Researcher: How does an antibody grip a site where greasy side chains lie among charged ones, on strands and exposed loops? The target is a secretion system C-terminal sorting domain-containing protein from unclassified Ignavibacteria.

Its sequence is: MQLPLFYFLSVSSDKLYQNYPNPFNPVTNIVYQIPRTGFVQIRVFDLLGSEVAILVNEFKTEGSYSINFDASNLPSGVYIYSLRVNDFVKNSKMTLLK

The starting antibody Fv, numbered sequentially along each chain, is: VH: EVQLVESGGGLVQPGGSLRLSCAASGFTEPINAMHWVRQAPGKGLEWVAKISTRVGTTYYADSVKGRFTISADTSKNTAYLQMNSLRAEDTAVYYCSRADRRVLLGAFAYWGQGTLVTVSS VL: DIQMTQSPSSLSASVGDRVTITCRASQDIDDYLAWYQQKPGKAPKLLIYSADNLQSGVPSRFSGSRSGTDFTLTISSLQPEDFATYYCQQLYDHDPWTFGQGTKVEIK

Predicted complex (target, then binder):
């Protein structure tokens, strides 16, 4: 079995993937990957910059990870989820449509 | 009419303490986040601290971490900045600020007029 | 931390001049940038949010634009009340919301 040449390139970088489904109601999946061990934070903010959830706040080894996020207690709207690990910061938007 | 009013500034010796207040009035929405931003005389703006009241989380600039504590009393629409172990470089005008629902990404649409803190022997 | 490098640090201009001020982010921050105006002895005032959206009540001679990690504030025809210091602010990394060092616009 052969892996594509670019398979190792995608594993070798920090990534925050678009949530799925999007829009969502009220549960979505967030996937990220990290190429090196580090302290990982995944936080969710509203458009006013107020933090509304902390999904990951712990030390993680290199790899790919998946989180289910349940927004049952949040109003419909656009939210920002943010990955921070070592010197990497990436934001993405997700739409809660109840 | 919406308003942010800072109070509690003054002259204090190095190593001393002050507690600043930021009273919000006229807002129809609950306070979700409040910030402190400072400006030393003749210098630029420096973000100092944030409280996110929905989750109860606090964040600080490295320059003040361990010495300053931000808190809020949502029933009074008031945020506080407890400043301990003050140093000369903490001398600044301290502003509180917050976003507006109509302004995306949390830009600071509202600012108080500031309160001066002077740390001097 | 995300560094915001603002240029120039100061400039002199005449009423009616077109003025441009630039901020460069040390990484991609999408459109997570705001511009503020501050006059001596006053609190900052929000001018532009989300890189190019004009805040309510701000004159239309102010505009913002983005090219990659370079952000520009333009005043199309400088007025006497526009002599002030201007700051950009990144809103992408929520732990420290960092400001540029400021650009002082002075009368020539």
């Amino acid at each position: 079995m052969q892996l594509p040449l670019f398979y190792f390139l995608s594993v070798s970088s920090d990534k925050l993937y678009q949530n799925y489904p999007n829009p969502f109601n009220p549960v979505t999946n967030i996937v990220y990957q990290i190429p090196r061990t580090g302290f990982v934070q995944i936080r969710v903010f509203d458009l006013l910059g107020s933090e509304v959830a902390i999904l990951v706040n712990e030390f993680k080894t290199e790899g790919s990870y998946s989180i289910n996020f349940d927004a049952s207690n949040l109003p419909s709207g656009v939210y920002i989820y943010s990955l921070r690990v070592n010197d990497f910061v990436k934001n993405s938007k997700m739409t809660l449509l109840k | 009419e919406v308003q942010l009013v800072e109070s509690g500034g003054g002259l204090v010796q190095p190593g001393g303490s002050l507690r600043l207040s930021c009273a919000a009035s006229g807002f129809t929405e609950p306070i979700n986040a409040m910030h402190w931003v400072r400006q030393a005389p003749g210098k630029g703006l420096e973000w100092v601290a944030k409280i996110s009241t929905r989750v109860g989380t606090t964040y600080y600039a490295d320059s003040v971490k361990g010495r300053f504590t931000i808190s809020a009393d949502t029933s009074k629409n008031t945020a506080y900045l407890q400043m301990n172990s003050l140093r000369a470089e903490d001398t600044a005008v301290y502003y509180c600020s917050r976003a507006d629902r109509r302004v995306l990404l949390g830009a600071f649409a509202y600012w108080g007029q500031g309160t001066l803190v002077t740390v001097s022997s | 931390d995300i560094q915001m490098t603002q240029s120039p640090s100061s400039l002199s201009a005449s009423v009616g001049d077109r003025v441009t001020i630039t901020c460069r982010a040390s990484q991609d921050i999408d459109d997570y940038l705001a511009w503020y105006q501050q006059k001596p002895g006053k609190a900052p005032k929000l001018l532009i949010y989300s890189a190019d959206n004009l805040q309510s009540g701000v004159p239309s001679r102010f505009s913002g634009s983005r090219s990659g990690t370079d952000f520009t504030l333009t005043i199309s025809s400088l007025q006497p009340e526009d002599f002030a210091t201007y700051y950009c602010q990144q809103l992408y990394d929520h732990d420290p919301w960092t400001f540029g060092q400021g650009t002082k616009v002075e009368i020539k």

Modeller: It has to cover nonpolar surface while giving buried polar groups a partner. All structures and binding changes here are computed, and none is confirmed by measurement.

Researcher: What comes of heavy-chain Thr57Ser with Leu104Asp?

Modeller: Predicted affinity is higher, and this becomes the working design. In CDR-H2, Ser57 keeps threonine's hydrogen bond to target Glu51, and nearby Ser52 gains one to that residue's backbone. In CDR-H3, Asp104 only grazes target Leu47, as leucine does. Neither replacement can be credited alone.

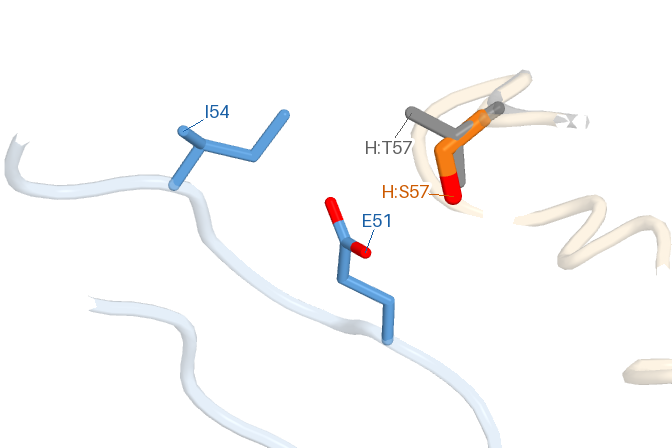
Heavy-chain Thr57Ser near target Glu51 and Ile54, with the old side chain gray, the new one orange and target residues blue. The close-ups each come from a single predicted structure, whose polar contacts are dashed; the discussion ignores those that don't recur across predictions.

Researcher: And heavy-chain Ser52Asp?

Modeller: It is predicted to be strongly deleterious, with no reliable binding arrangement. Serine lies against target Glu51 and hydrogen-bonds to its backbone. Aspartate would put one negative charge beside another, which probably explains the loss.

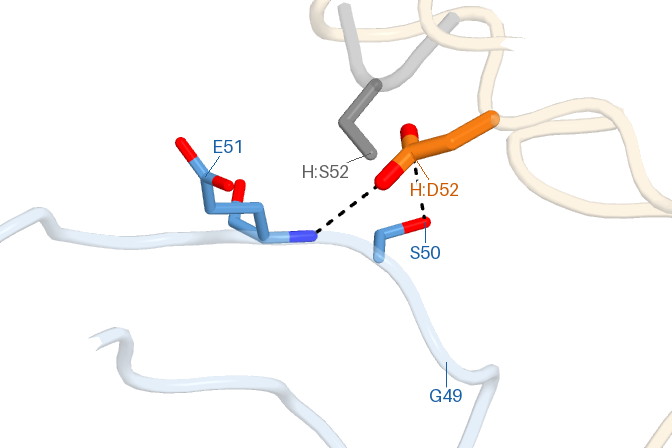
Heavy-chain Ser52Asp with target Gly49, Ser50 and Glu51.

Researcher: What about heavy-chain Asn32Leu, in CDR-H1?

Modeller: That is predicted to be neutral, so Asn32 stays. Both residues hydrogen-bond to target Ser50 through their backbone, which needs no particular side chain.

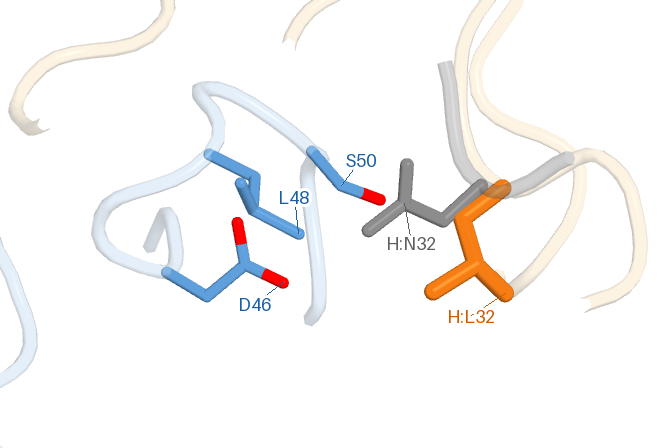
Heavy-chain Asn32Leu with target Asp46, Leu48 and Ser50.

Researcher: Suppose heavy-chain Val55Ala joins light-chain Tyr32Trp.

Modeller: The pair is inferior by the score. Ala55 keeps valine's contacts with target Glu51 and Val52 and adds a backbone hydrogen bond to Glu51. In CDR-L1, Trp32 touches target Ile80, like tyrosine, and also reaches Asn91. These contacts do not explain the decline.

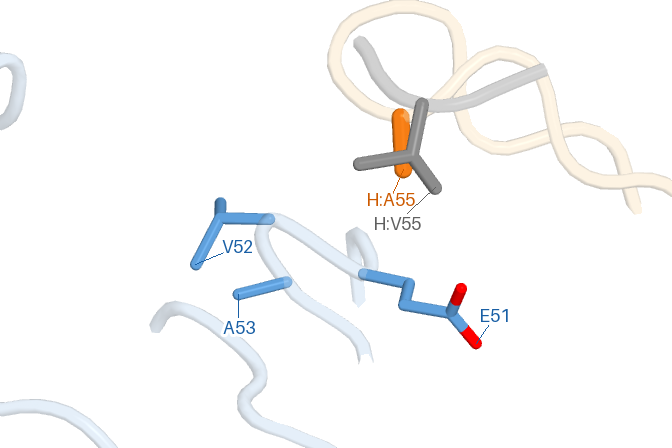
Heavy-chain Val55Ala with target Glu51, Val52 and Ala53.

Researcher: How about heavy-chain Tyr59Phe with light-chain Asp95Gly?

Modeller: Predicted affinity is far lower, and the complex is too uncertain to describe. Phenylalanine lacks the hydroxyl with which Tyr59 bonds to target Arg43 and Glu51. Glycine gives up Asp95's salt bridge to Arg43, from CDR-L3. Stripping two partners from one arginine may be the cost.

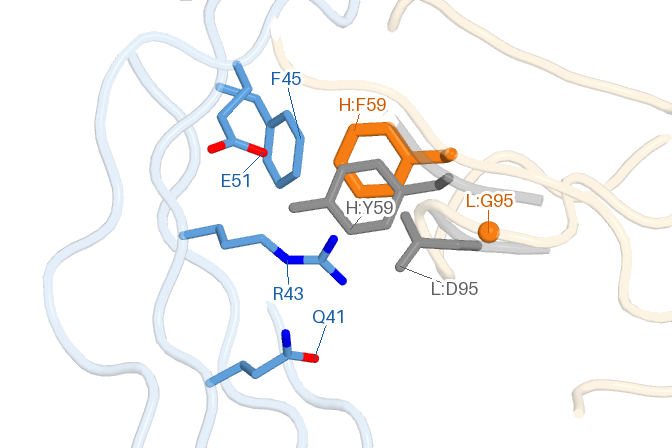
Heavy-chain Tyr59Phe and light-chain Asp95Gly with target Gln41, Arg43, Phe45 and Glu51.

Researcher: What does heavy-chain Asn32Ser do?

Modeller: The score is essentially unchanged, and the working design keeps asparagine. The backbone bond to target Ser50 survives with serine, as with leucine.

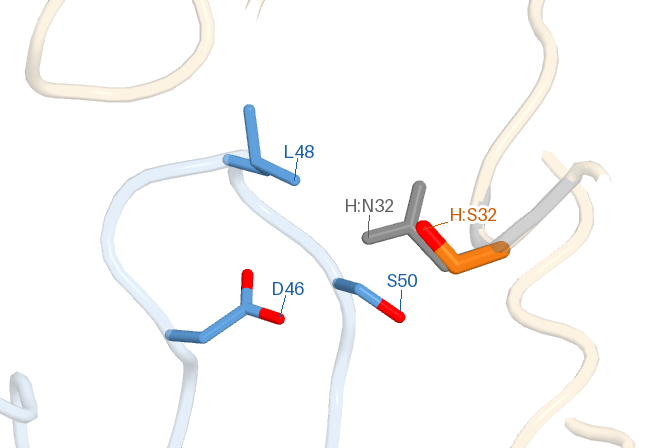
Heavy-chain Asn32Ser with target Asp46, Leu48 and Ser50.

Researcher: And heavy-chain Val55Leu with light-chain Tyr32Asp?

Modeller: This candidate is far inferior by the score and has no dependable placement. Leucine may fit poorly where valine meets target Glu51 and Val52, while aspartate swaps a ring for a charge beside nonpolar target Ile80. Either could be responsible.

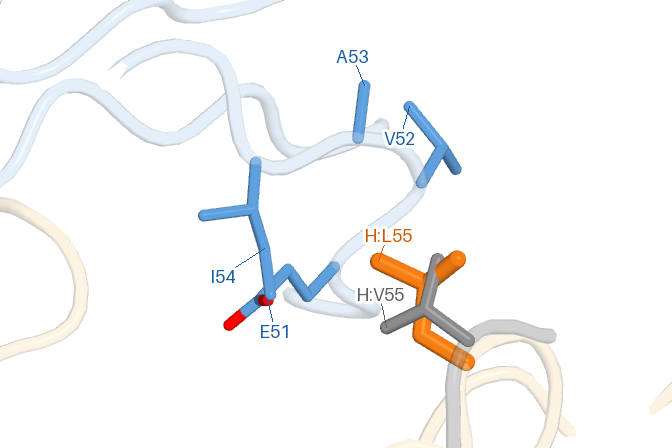
Heavy-chain Val55Leu, overlaid on the earlier design's pose, with target Glu51, Val52, Ala53 and Ile54.

Researcher: What if heavy-chain Asn32Leu comes with heavy-chain Gly106Ile?

Modeller: The prediction is strongly deleterious, with no trustworthy complex. Leu32 alone is neutral, which points to Ile106. Gly106 makes a backbone-to-backbone hydrogen bond with target Leu47, and so close an approach probably leaves no room for a branched side chain.

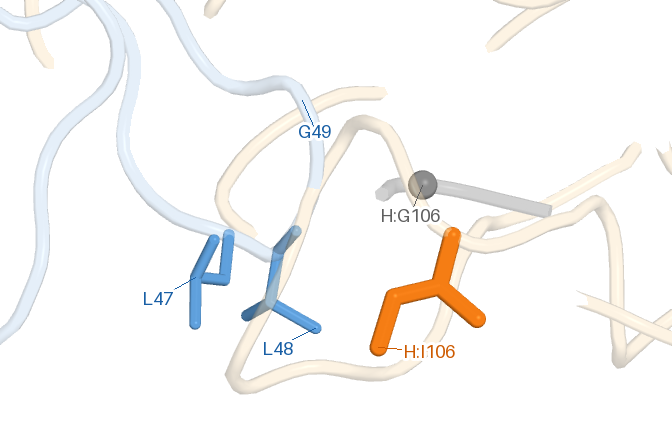
Heavy-chain Gly106Ile, overlaid on the earlier design's pose, with target Leu47, Leu48 and Gly49.

Researcher: How does light-chain Pro96Ala fare?

Modeller: It is predicted to be beneficial and enters the working design. Neither residue touches the target steadily, but neighbouring Asp95 gains a salt bridge to target Arg84. Light-chain Asp1 loses its own bridge to that arginine, and light-chain Asp93 and heavy-chain Tyr59 each shed a contact. Removing proline's ring may let CDR-L3 settle differently.

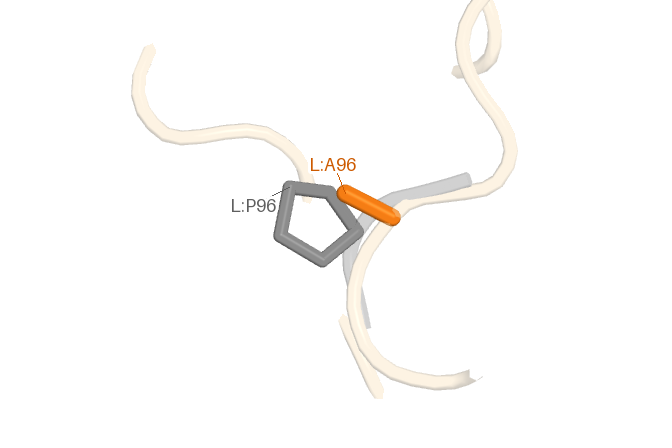
Light-chain Pro96Ala, with no target residue close enough to draw.

Researcher: What about light-chain Tyr32His with Tyr92Met?

Modeller: Predicted affinity is lower. His32 hydrogen-bonds to target Asn91 but leaves Ile80. Met92 still lies along target Val89, Lys90 and Asn91, though without tyrosine's bond to the Asn91 backbone, and heavy-chain Leu105 loses its backbone bond to target Leu47. New salt bridges to target Lys90 and Lys93 apparently do not compensate.

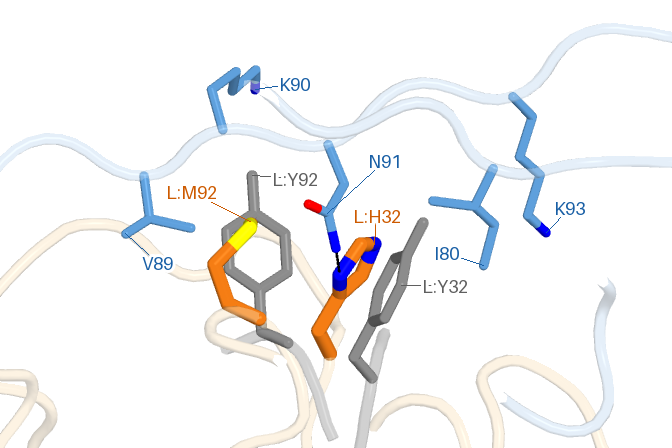
Light-chain Tyr92Met and Tyr32His with target Ile80, Val89, Lys90, Asn91 and Lys93.

Researcher: And heavy-chain Leu105Met with light-chain Tyr32Val?

Modeller: Together they are predicted to be deleterious. Met105 retains the backbone bond to target Leu47 and reaches Ile80, but Val32 loses tyrosine's hold on target Ile80 and Asn91. Valine may be too short for that gap.

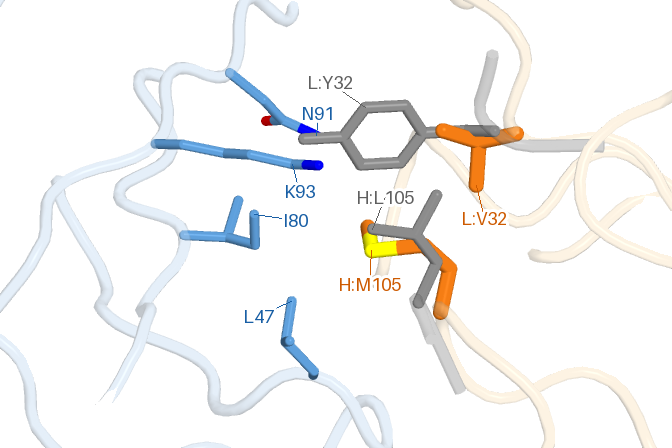
Heavy-chain Leu105Met and light-chain Tyr32Val with target Leu47, Ile80, Asn91 and Lys93.

Researcher: What follows from heavy-chain Lys50Leu with light-chain His94Ser?

Modeller: Predicted affinity is much lower, and no credible arrangement emerges. Leucine cannot supply Lys50's hydrogen bond to the backbone of target Gly49, and serine offers less surface than His94 to target Phe45. Both losses may contribute.

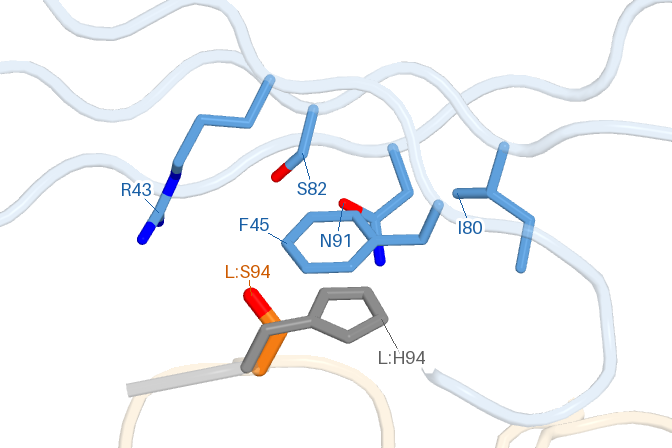
Light-chain His94Ser, overlaid on the earlier design's pose, with target Arg43, Phe45, Ile80, Ser82 and Asn91.

Researcher: How about heavy-chain Lys50Tyr with Ser52Ala?

Modeller: By the score, that is inferior. Tyr50 keeps the bond to target Gly49 and adds one to Glu51, while Ala52 touches Glu51 without serine's hydrogen bond. Light-chain Asp95 loses its bridge to target Arg43, and light-chain Trp97 leaves Gly49, so the bulky ring may disturb its neighbours.

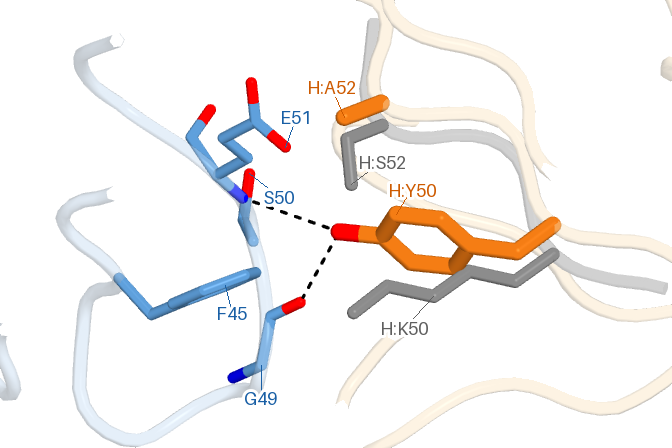
Heavy-chain Lys50Tyr and Ser52Ala with target Phe45, Gly49, Ser50 and Glu51.

Researcher: And light-chain His94Gln with Asp95Val?

Modeller: The candidate has lower predicted affinity. Gln94 still meets target Phe45, but Val95 only leans on target Arg84, forfeiting the salt bridges to it and Arg43. Light-chain Trp97 again leaves target Gly49. Valine perhaps offers too little in exchange for the charge.

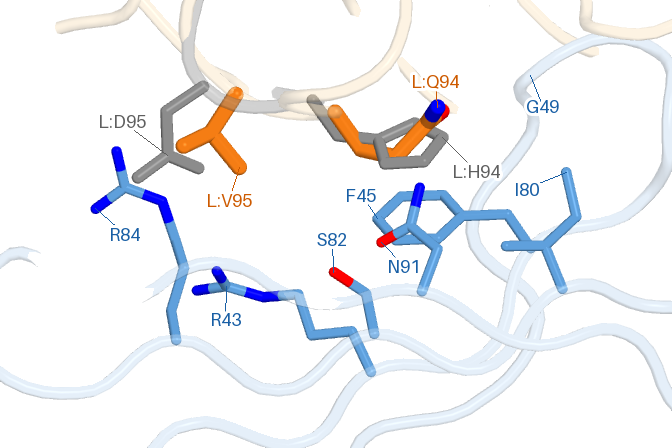
Light-chain Asp95Val and His94Gln with target Arg43, Phe45, Gly49, Ile80, Ser82, Arg84 and Asn91.

Researcher: What about heavy-chain Asn32Phe with Ser57Asn?

Modeller: This pairing is predicted to be deleterious. Phe32 keeps the backbone bond to target Ser50 but otherwise loses touch with it, while Asn57 still bonds to target Glu51 and presses against it. Heavy-chain Tyr59 loses its bond to target Arg43, and light-chain Trp97 its contact with Gly49. The larger residues may shift the fit.

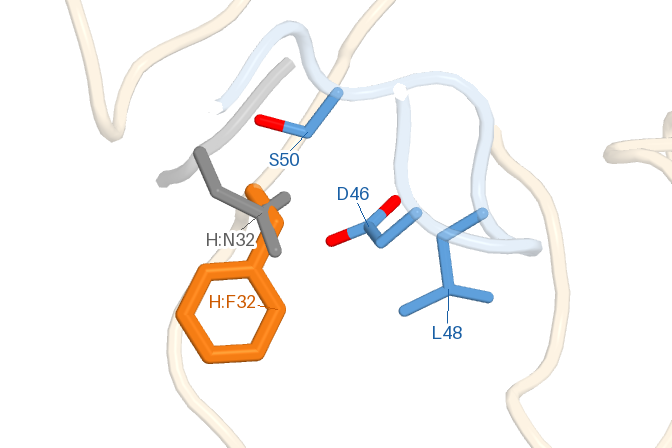
Heavy-chain Asn32Phe with target Asp46, Leu48 and Ser50.

Researcher: And heavy-chain Leu105Ser with light-chain Asp95Trp?

Modeller: The result is superior by the score, and both carry forward. Trp95 gives up the salt bridges but spreads across target Gln41, Arg43, Ser82 and Arg84, hydrogen-bonding to Gln41. Ser105 loses the backbone bond to target Leu47 and merely brushes the loop, while heavy-chain Asp104 now rests against Leu47 and Tyr59 against target Phe45. A broad ring can lie against arginines as valine and glycine cannot, a plausible explanation, though neither replacement is tested alone.

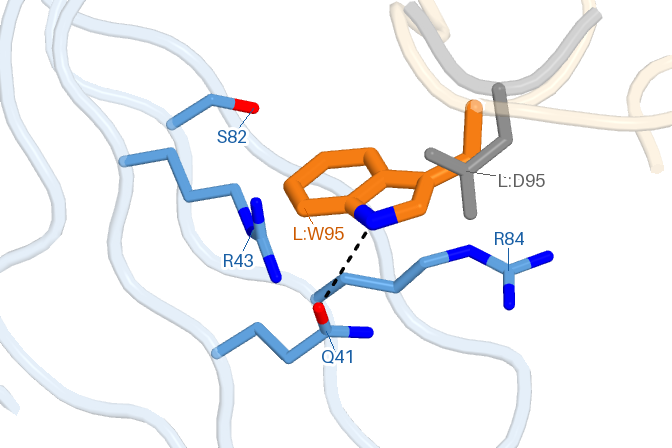
Light-chain Asp95Trp with target Gln41, Arg43, Ser82 and Arg84.

Researcher: Which design is best overall?

Modeller: That one, carrying heavy-chain Thr57Ser, Leu104Asp and Leu105Ser with light-chain Pro96Ala and Asp95Trp. It is far superior to the start by the score, and its modelled interface is confident.

Its sequence is: VH: EVQLVESGGGLVQPGGSLRLSCAASGFTEPINAMHWVRQAPGKGLEWVAKISTRVGSTYYADSVKGRFTISADTSKNTAYLQMNSLRAEDTAVYYCSRADRRVDSGAFAYWGQGTLVTVSS VL: DIQMTQSPSSLSASVGDRVTITCRASQDIDDYLAWYQQKPGKAPKLLIYSADNLQSGVPSRFSGSRSGTDFTLTISSLQPEDFATYYCQQLYDHWAWTFGQGTKVEIK

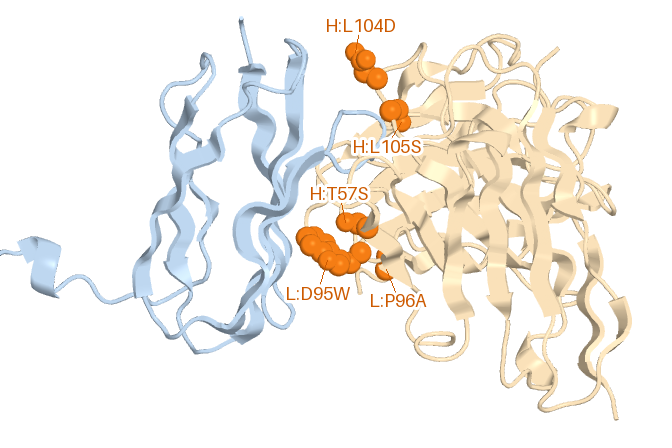
The final complex, with the target pale blue, the binder pale orange and side chains that differ from the start as orange spheres.

Researcher: So what does this target want from a binder?

Modeller: The predictions favor hydroxyls at heavy-chain 52, 57 and 59 around target Glu51 and Arg43, with Lys50 bonding to the target's Gly49 backbone and Val55 against its Val52. Heavy-chain Gly106 suits the close approach to target Leu47, while heavy-chain 32 tolerates leucine or serine.

On the light chain, they favor rings over the target's strands: Tyr32 at Ile80, Tyr92 along Val89 to Asn91, His94 at Phe45 and Trp95 across the arginines. Light-chain Asp93 pairs with target Arg84, and alanine is preferred to proline at 96. Many of these preferences rest on paired replacements and remain tentative.

The predictions argue against negative charge at heavy-chain 52, bulk at heavy-chain 106, and trading away light-chain Tyr32, since every candidate that replaces it scores lower.